An arginine projects from one helix of the target, an SDR family NAD(P)-dependent oxidoreductase from Paraburkholderia. The starting minibinder lays a helix against it and runs a strand along the edge of the target's sheet. All structures and outcomes here are computed predictions, untested by experiment.

Target sequence: MSTKVAIVTGASQGIGRSTAIRLARDFPSIVLVARNREKLEETAVEVKHAGAEALVLDVDLSIPDAARNVVDQTLARFGRIDAVLNIAGAVPQIDVLDMTDEQWDSGLALKLHGARRLTVAAWPSLKASSGSVVLMSGNSALFPKAPYAAVGTINAAIVALAKAFSDRGIADGVQVNSVLPGAVMTGRRRGQIRVSPSRLMRT

Starting binder: MSEEIIIEIELELESGRRVEVTVIYDPETDSPSVLAIIAPETPRYSDVGVRLLAEFVSDREGLRRRLKEELERELGRRR

Predicted starting complex, target first:
Amino acid sequence: MSTKVAIVTGASQGIGRSTAIRLARDFPSIVLVARNREKLEETAVEVKHAGAEALVLDVDLSIPDAARNVVDQTLARFGRIDAVLNIAGAVPQIDVLDMTDEQWDSGLALKLHGARRLTVAAWPSLKASSGSVVLMSGNSALFPKAPYAAVGTINAAIVALAKAFSDRGIADGVQVNSVLPGAVMTGRRRGQIRVSPSRLMRT
Amino acid sequence: MSEEIIIEIELELESGRRVEVTVIYDPETDSPSVLAIIAPETPRYSDVGVRLLAEFVSDREGLRRRLKEELERELGRRR
């Protein structure tokens, strides 16, 4: 019996839209979250064509109360949450020496805090359903360059946050992963990757 | 203290195409943090990303079991 419910942020375009449509094959109920209602409705048409119900929530996740709003409406409509895919986040590519505090705060508010707040708000429901969470980061977390300071820093913070949620998830039966899509690692040796990320300190 | 382990696994897409992903695994928590570094043989890395994101939530026990099996093979190779 499938009554599963997935929440997909960033669902109006890009990988979030494509992921929401793909998930319709596995989840009978898909909640679509983004700011642009018109584009979300386009995604919703495709989700319905794939055989799932769609709930469109045009919400700005950078606003502190937005995550609670998304969870409350999801529960009111579908009564459960089985997956949360945190994909939303447009972070400007501005040189590390040129970023303003406002640009930093904007990127943090949407991508980092939006994902954090939504995951925290959904956690009781995810625990009850033995659900899953994905936090989308990017390979810039490992290989930041000066024009990618904000996106790289925020993506690194997301990796750390996902580990903390994953650790709590062991006890609560909630599986948490981060995914770091990247352009190219061709030519990088396996040892180089291991030296960089494997030097994390034990506690 | 624990050390994170970096392994590479193969995932098969619905098309039958195989892609390599890099996984950072923390054995102390028995919970992977997946670093999906996608090779450029795919014209758009997002197609592989979409498949991977869906796999994490659609078949959570299946993918988790596959990751653990690859970890055990990697530890055996290091003996």
């Amino acid at each position: 019996m499938s009554t599963k419910v997935a929440i997909v942020t960033g669902a109006s375009q890009g990988i979030g839209r494509s992921t929401a449509i793909r998930l319709a094959r596995d989840f009978p109920s898909i909640v679509l979250v983004a700011r642009n209602r018109e584009k979300l409705e386009e995604t919703a048409v495709e989700v319905k064509h794939a055989g799932a119900e769609a709930l469109v929530l045009d919400v700005d996740l950078s606003i502190p109360d937005a995550a609670r709003n998304v969870v409350d409406q999801t529960l009111a409509r579908f009564g459960r949450i089985d997956a949360v895919l945190n994909i939303a986040g447009a972070v400007p590519q501005i040189d590390v020496l040129d970023m303003t505090d406002e640009q930093w705060d904007s990127g943090l508010a949407l991508k980092l805090h939006g994902a954090r707040r939504l995951t925290v708000a959904a956690w009781p429901s995810l625990k009850a359903s033995s659900g899953s969470v994905v936090l989308m980061s990017g390979n810039s977390a490992l290989f930041p360059k000066a024009p990618y300071a904000a996106v790289g820093t925020i993506n690194a913070a997301i990796v750390a946050l996902a580990k903390a949620f994953s650790d709590r998830g062991i006890a609560d039966g909630v599986q948490v992963n981060s995914v770091l899509p990247g352009a190219v690692m061709t030519g990088r040796r396996r040892g180089q990757i291991r030296v960089s990320p494997s030097r994390l300190m034990r506690t | 203290m624990s050390e994170e382990i970096i392994i590479e696994i193969e995932l098969e897409l619905e098309s039958g195409r195989r892609v390599e992903v890099t996984v950072i695994y923390d054995p102390e928590t028995d919970s992977p943090s997946v670093l999906a570094i996608i090779a450029p043989e795919t014209p758009r890395y997002s197609d592989v990303g979409v498949r991977l994101l869906a796999e994490f939530v659609s078949d959570r026990e299946g993918l988790r079991r596959r990751l653990k099996e690859e970890l055990e093979r990697e530890l055996g190779r290091r003996r």

That arginine is target Arg22. Every edit is made in the binder, and each mutant is compared with the working design, the best so far.

## Mutant 1

Leucine 53, on the binder's first helix, packs against target Ile15, Val134 and Val179, while serine 58 hydrogen-bonds to target Asp26. Assess whether changing leucine 53 to histidine and serine 58 to alanine damages predicted binding.

Prediction: It does; binding suffers. The binder shifts, His53 sits among target Leu85, Ile87, Val134, Met136 and Val179, and Ala58 loses the hydrogen bond. A polar ring probably suits this greasy patch poorly, though neither edit is isolated.

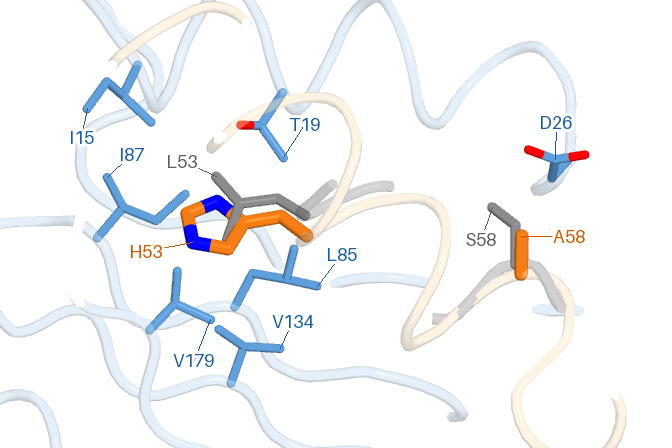
Leucine 53 to histidine and serine 58 to alanine near target Val134, Val179 and Asp26, with old side chains gray, new ones orange and target residues blue. Here and below, any dashes link polar atoms that lie close in one sampled model; a bond that most other predictions lack is treated as absent in the text.

## Mutant 2

Loop isoleucine 37 rests on target Met185, and serine 58 bonds to target Asp26. True or false: changing isoleucine 37 to valine and serine 58 to phenylalanine alters predicted binding very little.

Prediction: False; binding deteriorates sharply. No reliable pose emerges. Phenylalanine may be too bulky beside target Asp26, but that is conjecture.

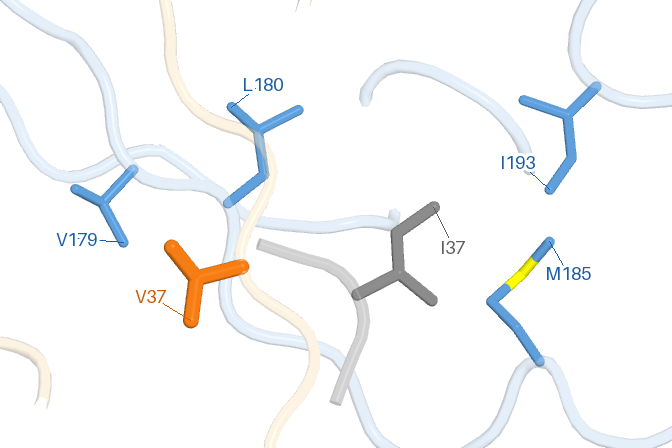
Isoleucine 37 to valine, overlaid on the earlier pose near target Leu180 and Met185.

## Mutant 3

On the binder's edge strand, serine 33 grazes target Lys163, and leucine 35 meets target Leu142 and Leu180. Does changing serine 33 to aspartate and leucine 35 to valine reduce the modelled hold?

Prediction: Yes, the hold is reduced. Asp33 gains a salt bridge to target Lys163 and Val35 keeps both partners, but the binder shifts. Valine may fill the space less well.

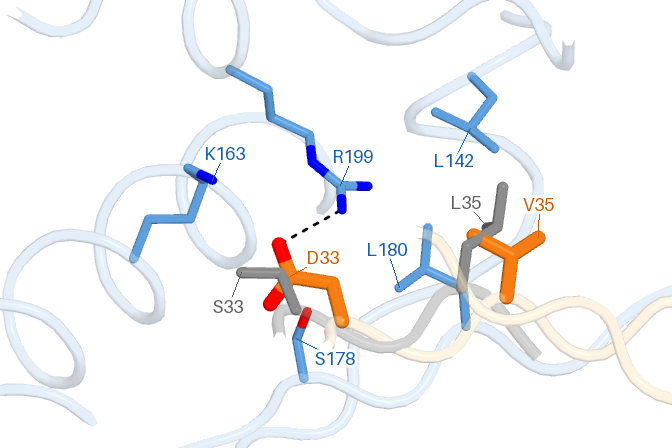
Serine 33 to aspartate and leucine 35 to valine, with target Lys163, Leu142 and Leu180.

## Mutant 4

Isoleucine 6, on the first strand, contacts target Ile193 and Arg194; serine 58 bonds to target Asp26. Assess whether isoleucine 6 to valine with serine 58 to alanine harms predicted binding.

Prediction: It doesn't; binding is about level, and the working design stays. In a shifted pose, Val6 meets target Ile193 and Val195. The serine's hydrogen bond appears dispensable.

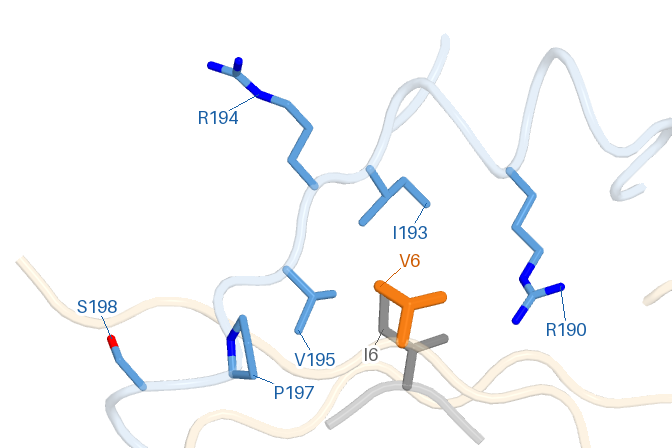
Isoleucine 6 to valine, with target Ile193, Arg194 and Val195.

## Mutant 5

Isoleucine 6, leucine 35 and leucine 53 touch hydrophobic target residues, including Ile193, Leu142 and Val179 respectively. True or false: isoleucine 6 to leucine, leucine 35 to glutamine and leucine 53 to glutamine together leave predicted binding much the same.

Prediction: False; it falls steeply, with no trustworthy pose. Placing polar amides against greasy surfaces is the likely cost.

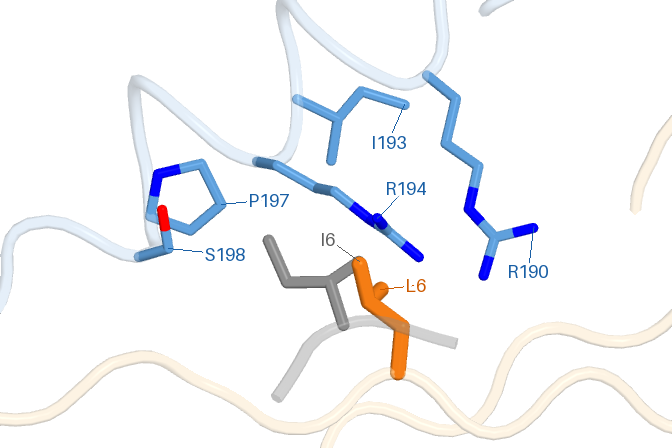
Isoleucine 6 to leucine, overlaid on the earlier pose near target Ile193 and Arg194.

## Mutant 6

Leucine 53 lies against target Ile15, Val134 and Val179; arginine 78, on the second helix, has no lasting partner. Do leucine 53 to lysine and arginine 78 to isoleucine loosen the modelled hold?

Prediction: Yes, greatly. The binder finds no dependable placement, plausibly because burying lysine's charge is expensive.

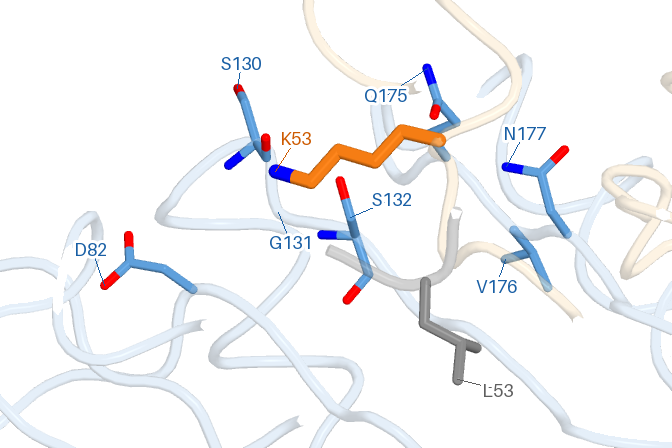
Leucine 53 to lysine, overlaid on the earlier pose, with target Asp82, Ser132 and Asn177.

## Mutant 7

Methionine 1 brushes target Arg202, and loop glutamate 14 forms salt bridges with target Arg22 and Arg25. Assess whether methionine 1 to glutamine with glutamate 14 to leucine damages predicted binding.

Prediction: It does; binding weakens. Gln1 still brushes target Arg202, while Leu14 has no steady contact. The lost charge pairing is the likelier cause.

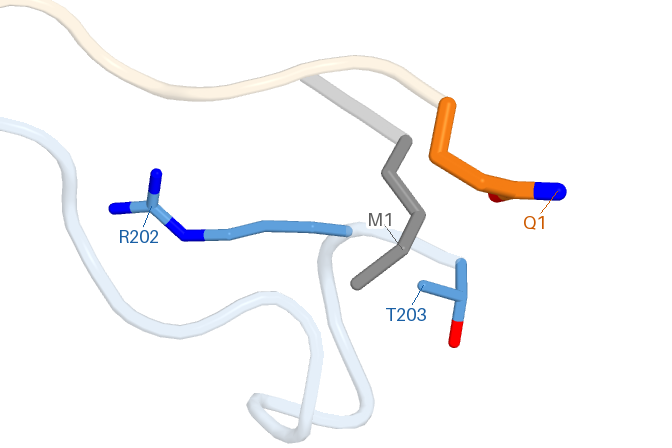
Methionine 1 to glutamine near target Arg202 and Thr203, with the old binder overlaid on the new pose.

## Mutant 8

Leucine 35 packs against target Leu142 and Leu180, while arginine 78 is free of the target. True or false: leucine 35 to tyrosine with arginine 78 to phenylalanine hardly affects predicted binding.

Prediction: False; binding declines. Tyr35 also reaches target Val159, and Phe78 finds no partner. The extra contact does not explain the decline; leucine's shape may simply fit better.

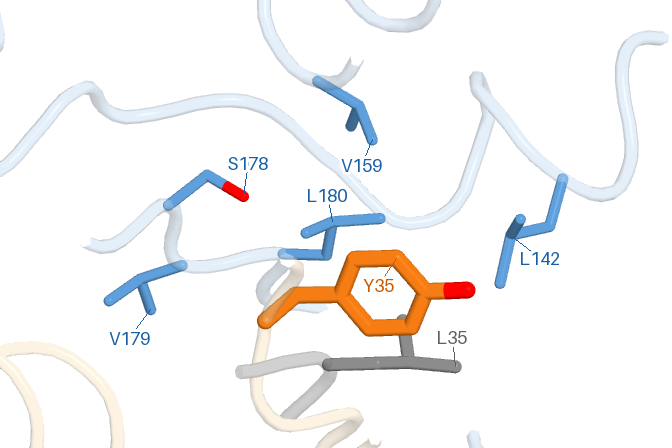
Leucine 35 to tyrosine, with target Leu142, Val159 and Leu180.

## Mutant 9

Serine 33 skims target Lys163, and glycine 49, in the first helix, skims target Ile15. Do serine 33 to valine and glycine 49 to isoleucine reduce the modelled hold?

Prediction: No, it becomes firmer, and this is the new working design. Val33 packs against target Lys163 and Ser166, and Ile49 against target Ile15 and Pro181. Either may help by filling a gap, and valine also suits a strand.

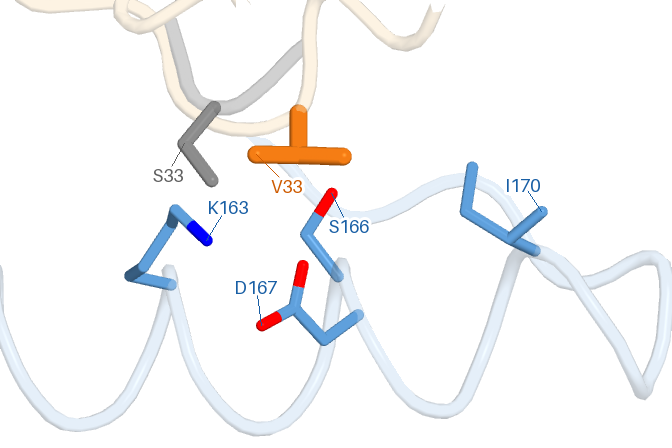
Serine 33 to valine near target Lys163 and Ser166, with the old binder overlaid on the new pose.

## Mutant 10

Leucine 53 now touches target Thr19, Val134 and Val179. Valine 57, a turn along, nestles among target Leu23, Phe27, Ala83, Leu85 and Ser132. Assess whether leucine 53 to valine with valine 57 to arginine harms predicted binding.

Prediction: It does, severely. The binder shifts: Val53 moves to target Phe27 and Leu85, and Arg57 pairs with target Asp82 near the like-charged Lys4. That salt bridge probably cannot repay the lost hydrophobic packing.

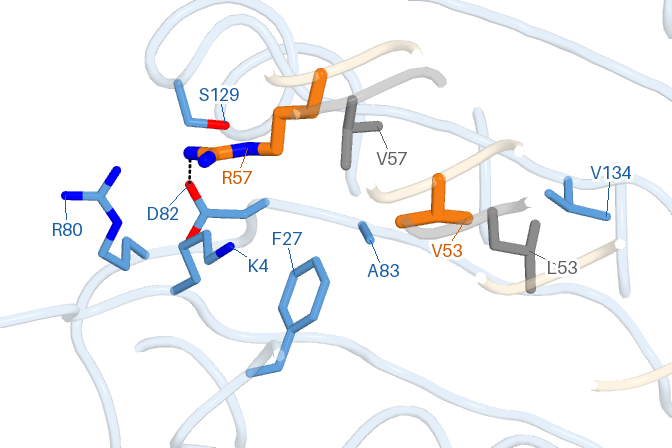
Leucine 53 to valine and valine 57 to arginine near target Lys4, Phe27 and Asp82, with the old binder overlaid on the new pose.

## Mutant 11

Glutamate 20, on the second strand, grazes target Arg190; loop alanine 39 has no steady partner. True or false: glutamate 20 to leucine with alanine 39 to glutamate changes predicted binding very little.

Prediction: True, and neither edit is kept. Leu20 makes no lasting contact, while Glu39 forms a salt bridge with target Arg190. This may merely trade one nearby acid for another.

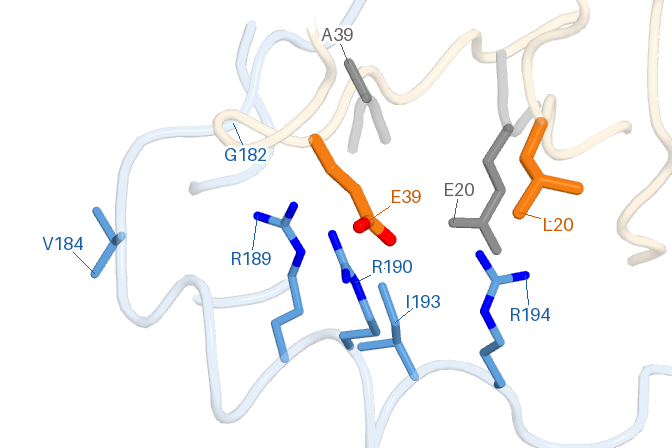
Glutamate 20 to leucine and alanine 39 to glutamate, with target Arg190 and Arg194.

## Mutant 12

Loop isoleucine 38 lacks a steady partner. Tyrosine 45, on the first helix, packs against target Pro181 and bonds to the Gly182 backbone. Do isoleucine 38 to leucine and tyrosine 45 to glutamine weaken the modelled hold?

Prediction: No, it is essentially unaffected, and the working design stands. Both new side chains only brush the target's loop, suggesting that the tyrosine contributes little or that gains elsewhere compensate.

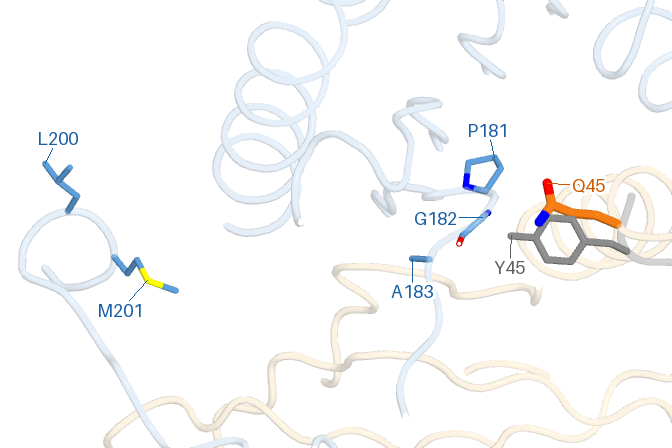
Tyrosine 45 to glutamine, with target Pro181 and Gly182.

## Mutant 13

Isoleucine 37 now only grazes target Leu180, helix valine 50 meets target Ser18 and Arg22, and serine 58 bonds to target Asp26. Assess whether isoleucine 37 to aspartate, valine 50 to alanine and serine 58 to alanine together damage predicted binding.

Prediction: They don't; binding improves, and all three are carried forward. The pose shifts, with Asp37 bonding to the backbone of target Val184, Ala50 meeting target Ser18 and Thr19, and Ala58 resting on target Asp26. The new bond may anchor the loop, or smaller side chains may seat the helix better.

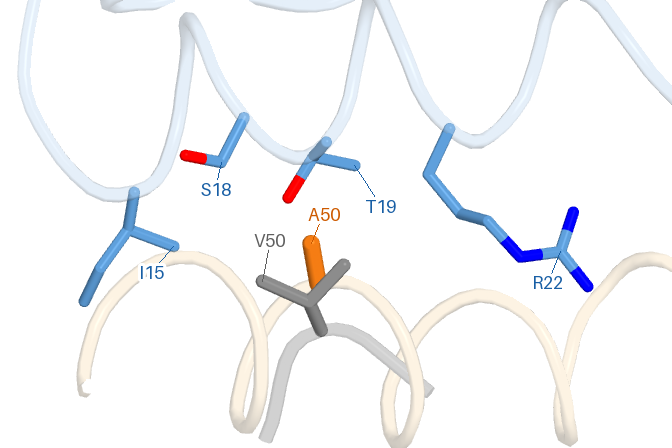
Valine 50 to alanine, with target Ser18, Thr19 and Arg22.

## Mutant 14

Edge-strand valine 34 makes backbone bonds to target Ser178 and Leu180, and alanine 36 to target Leu180 and Gly182. True or false: valine 34 to isoleucine with alanine 36 to proline barely alters predicted binding.

Prediction: False; binding improves, giving a new working design. Ile34 keeps its bonds and packs against target Asn177 and Val179. Pro36 gives up the alanine's bonds but packs on target Val179, and binder Pro32 now pairs with target Ser178. Better packing and a stiffer strand may outweigh the loss.

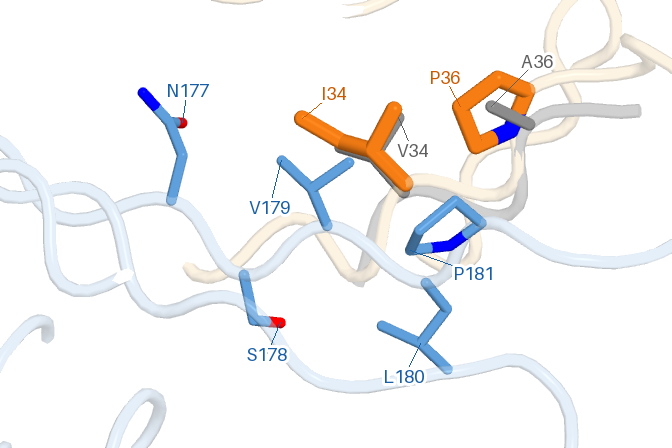
Valine 34 to isoleucine and alanine 36 to proline, along target Asn177 to Pro181.

## Mutant 15

Alanine 50 sits against target Ser18 and Thr19, and leucine 63, on the second helix, brushes target Asn177. Do alanine 50 to isoleucine and leucine 63 to histidine reduce the modelled hold?

Prediction: Yes, markedly. Ile50 meets target Ser18 and Arg22, His63 loses touch, and binder Pro32 parts from target Ser178. Isoleucine may wedge the helices apart, though histidine could also disturb the binder's fold.

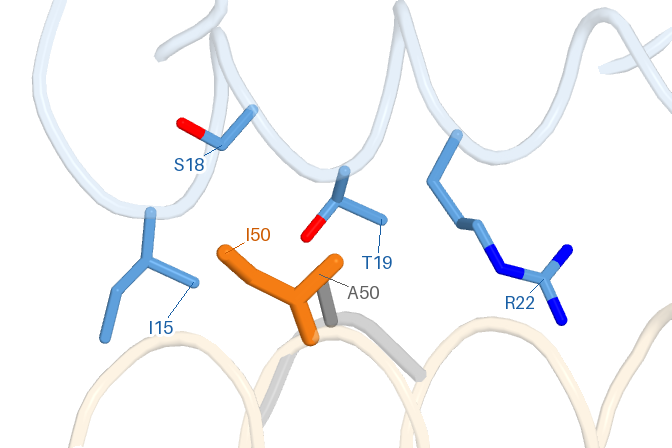
Alanine 50 to isoleucine, with target Ser18, Thr19 and Arg22.

## What the target asks of a binder

Mutant 14 is the best overall, with a confidently modelled interface and far better predicted binding than the start. It carries Val33, Ile34, Pro36, Asp37, Ile49, Ala50 and Ala58.

Final binder: MSEEIIIEIELELESGRRVEVTVIYDPETDSPVILPDIAPETPRYSDVIARLLAEFVADREGLRRRLKEELERELGRRR

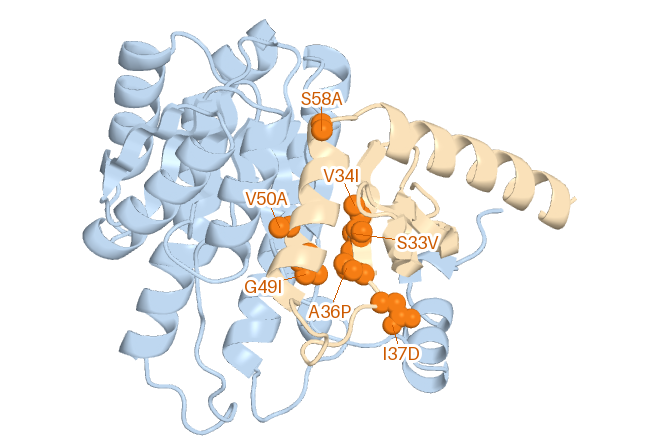
The final complex, with the target pale blue, the binder pale orange and side chains changed from the start as orange spheres.

Since edits came in groups, individual roles remain inferences. The predictions favor a binder strand paired with target Ser178 and Leu180, bearing hydrophobic side chains at 33 and 34, leucine at 35 for target Leu142, and proline at 36. On the binder's helix, they favor Ile49 against target Ile15, Leu53 against target Val179, Val57 against target Phe27 and Leu85, and small residues at 50 and 58.

Around this core, they favor binder Glu14 facing target Arg22 and Arg25, and binder Asp37 bonding to the backbone of the target's loop. They disfavor polar or charged side chains at binder positions 53 and 57, replacing leucine at 35 or 53, and bulk at 50 or 58. An added salt bridge does not by itself promise better predicted binding.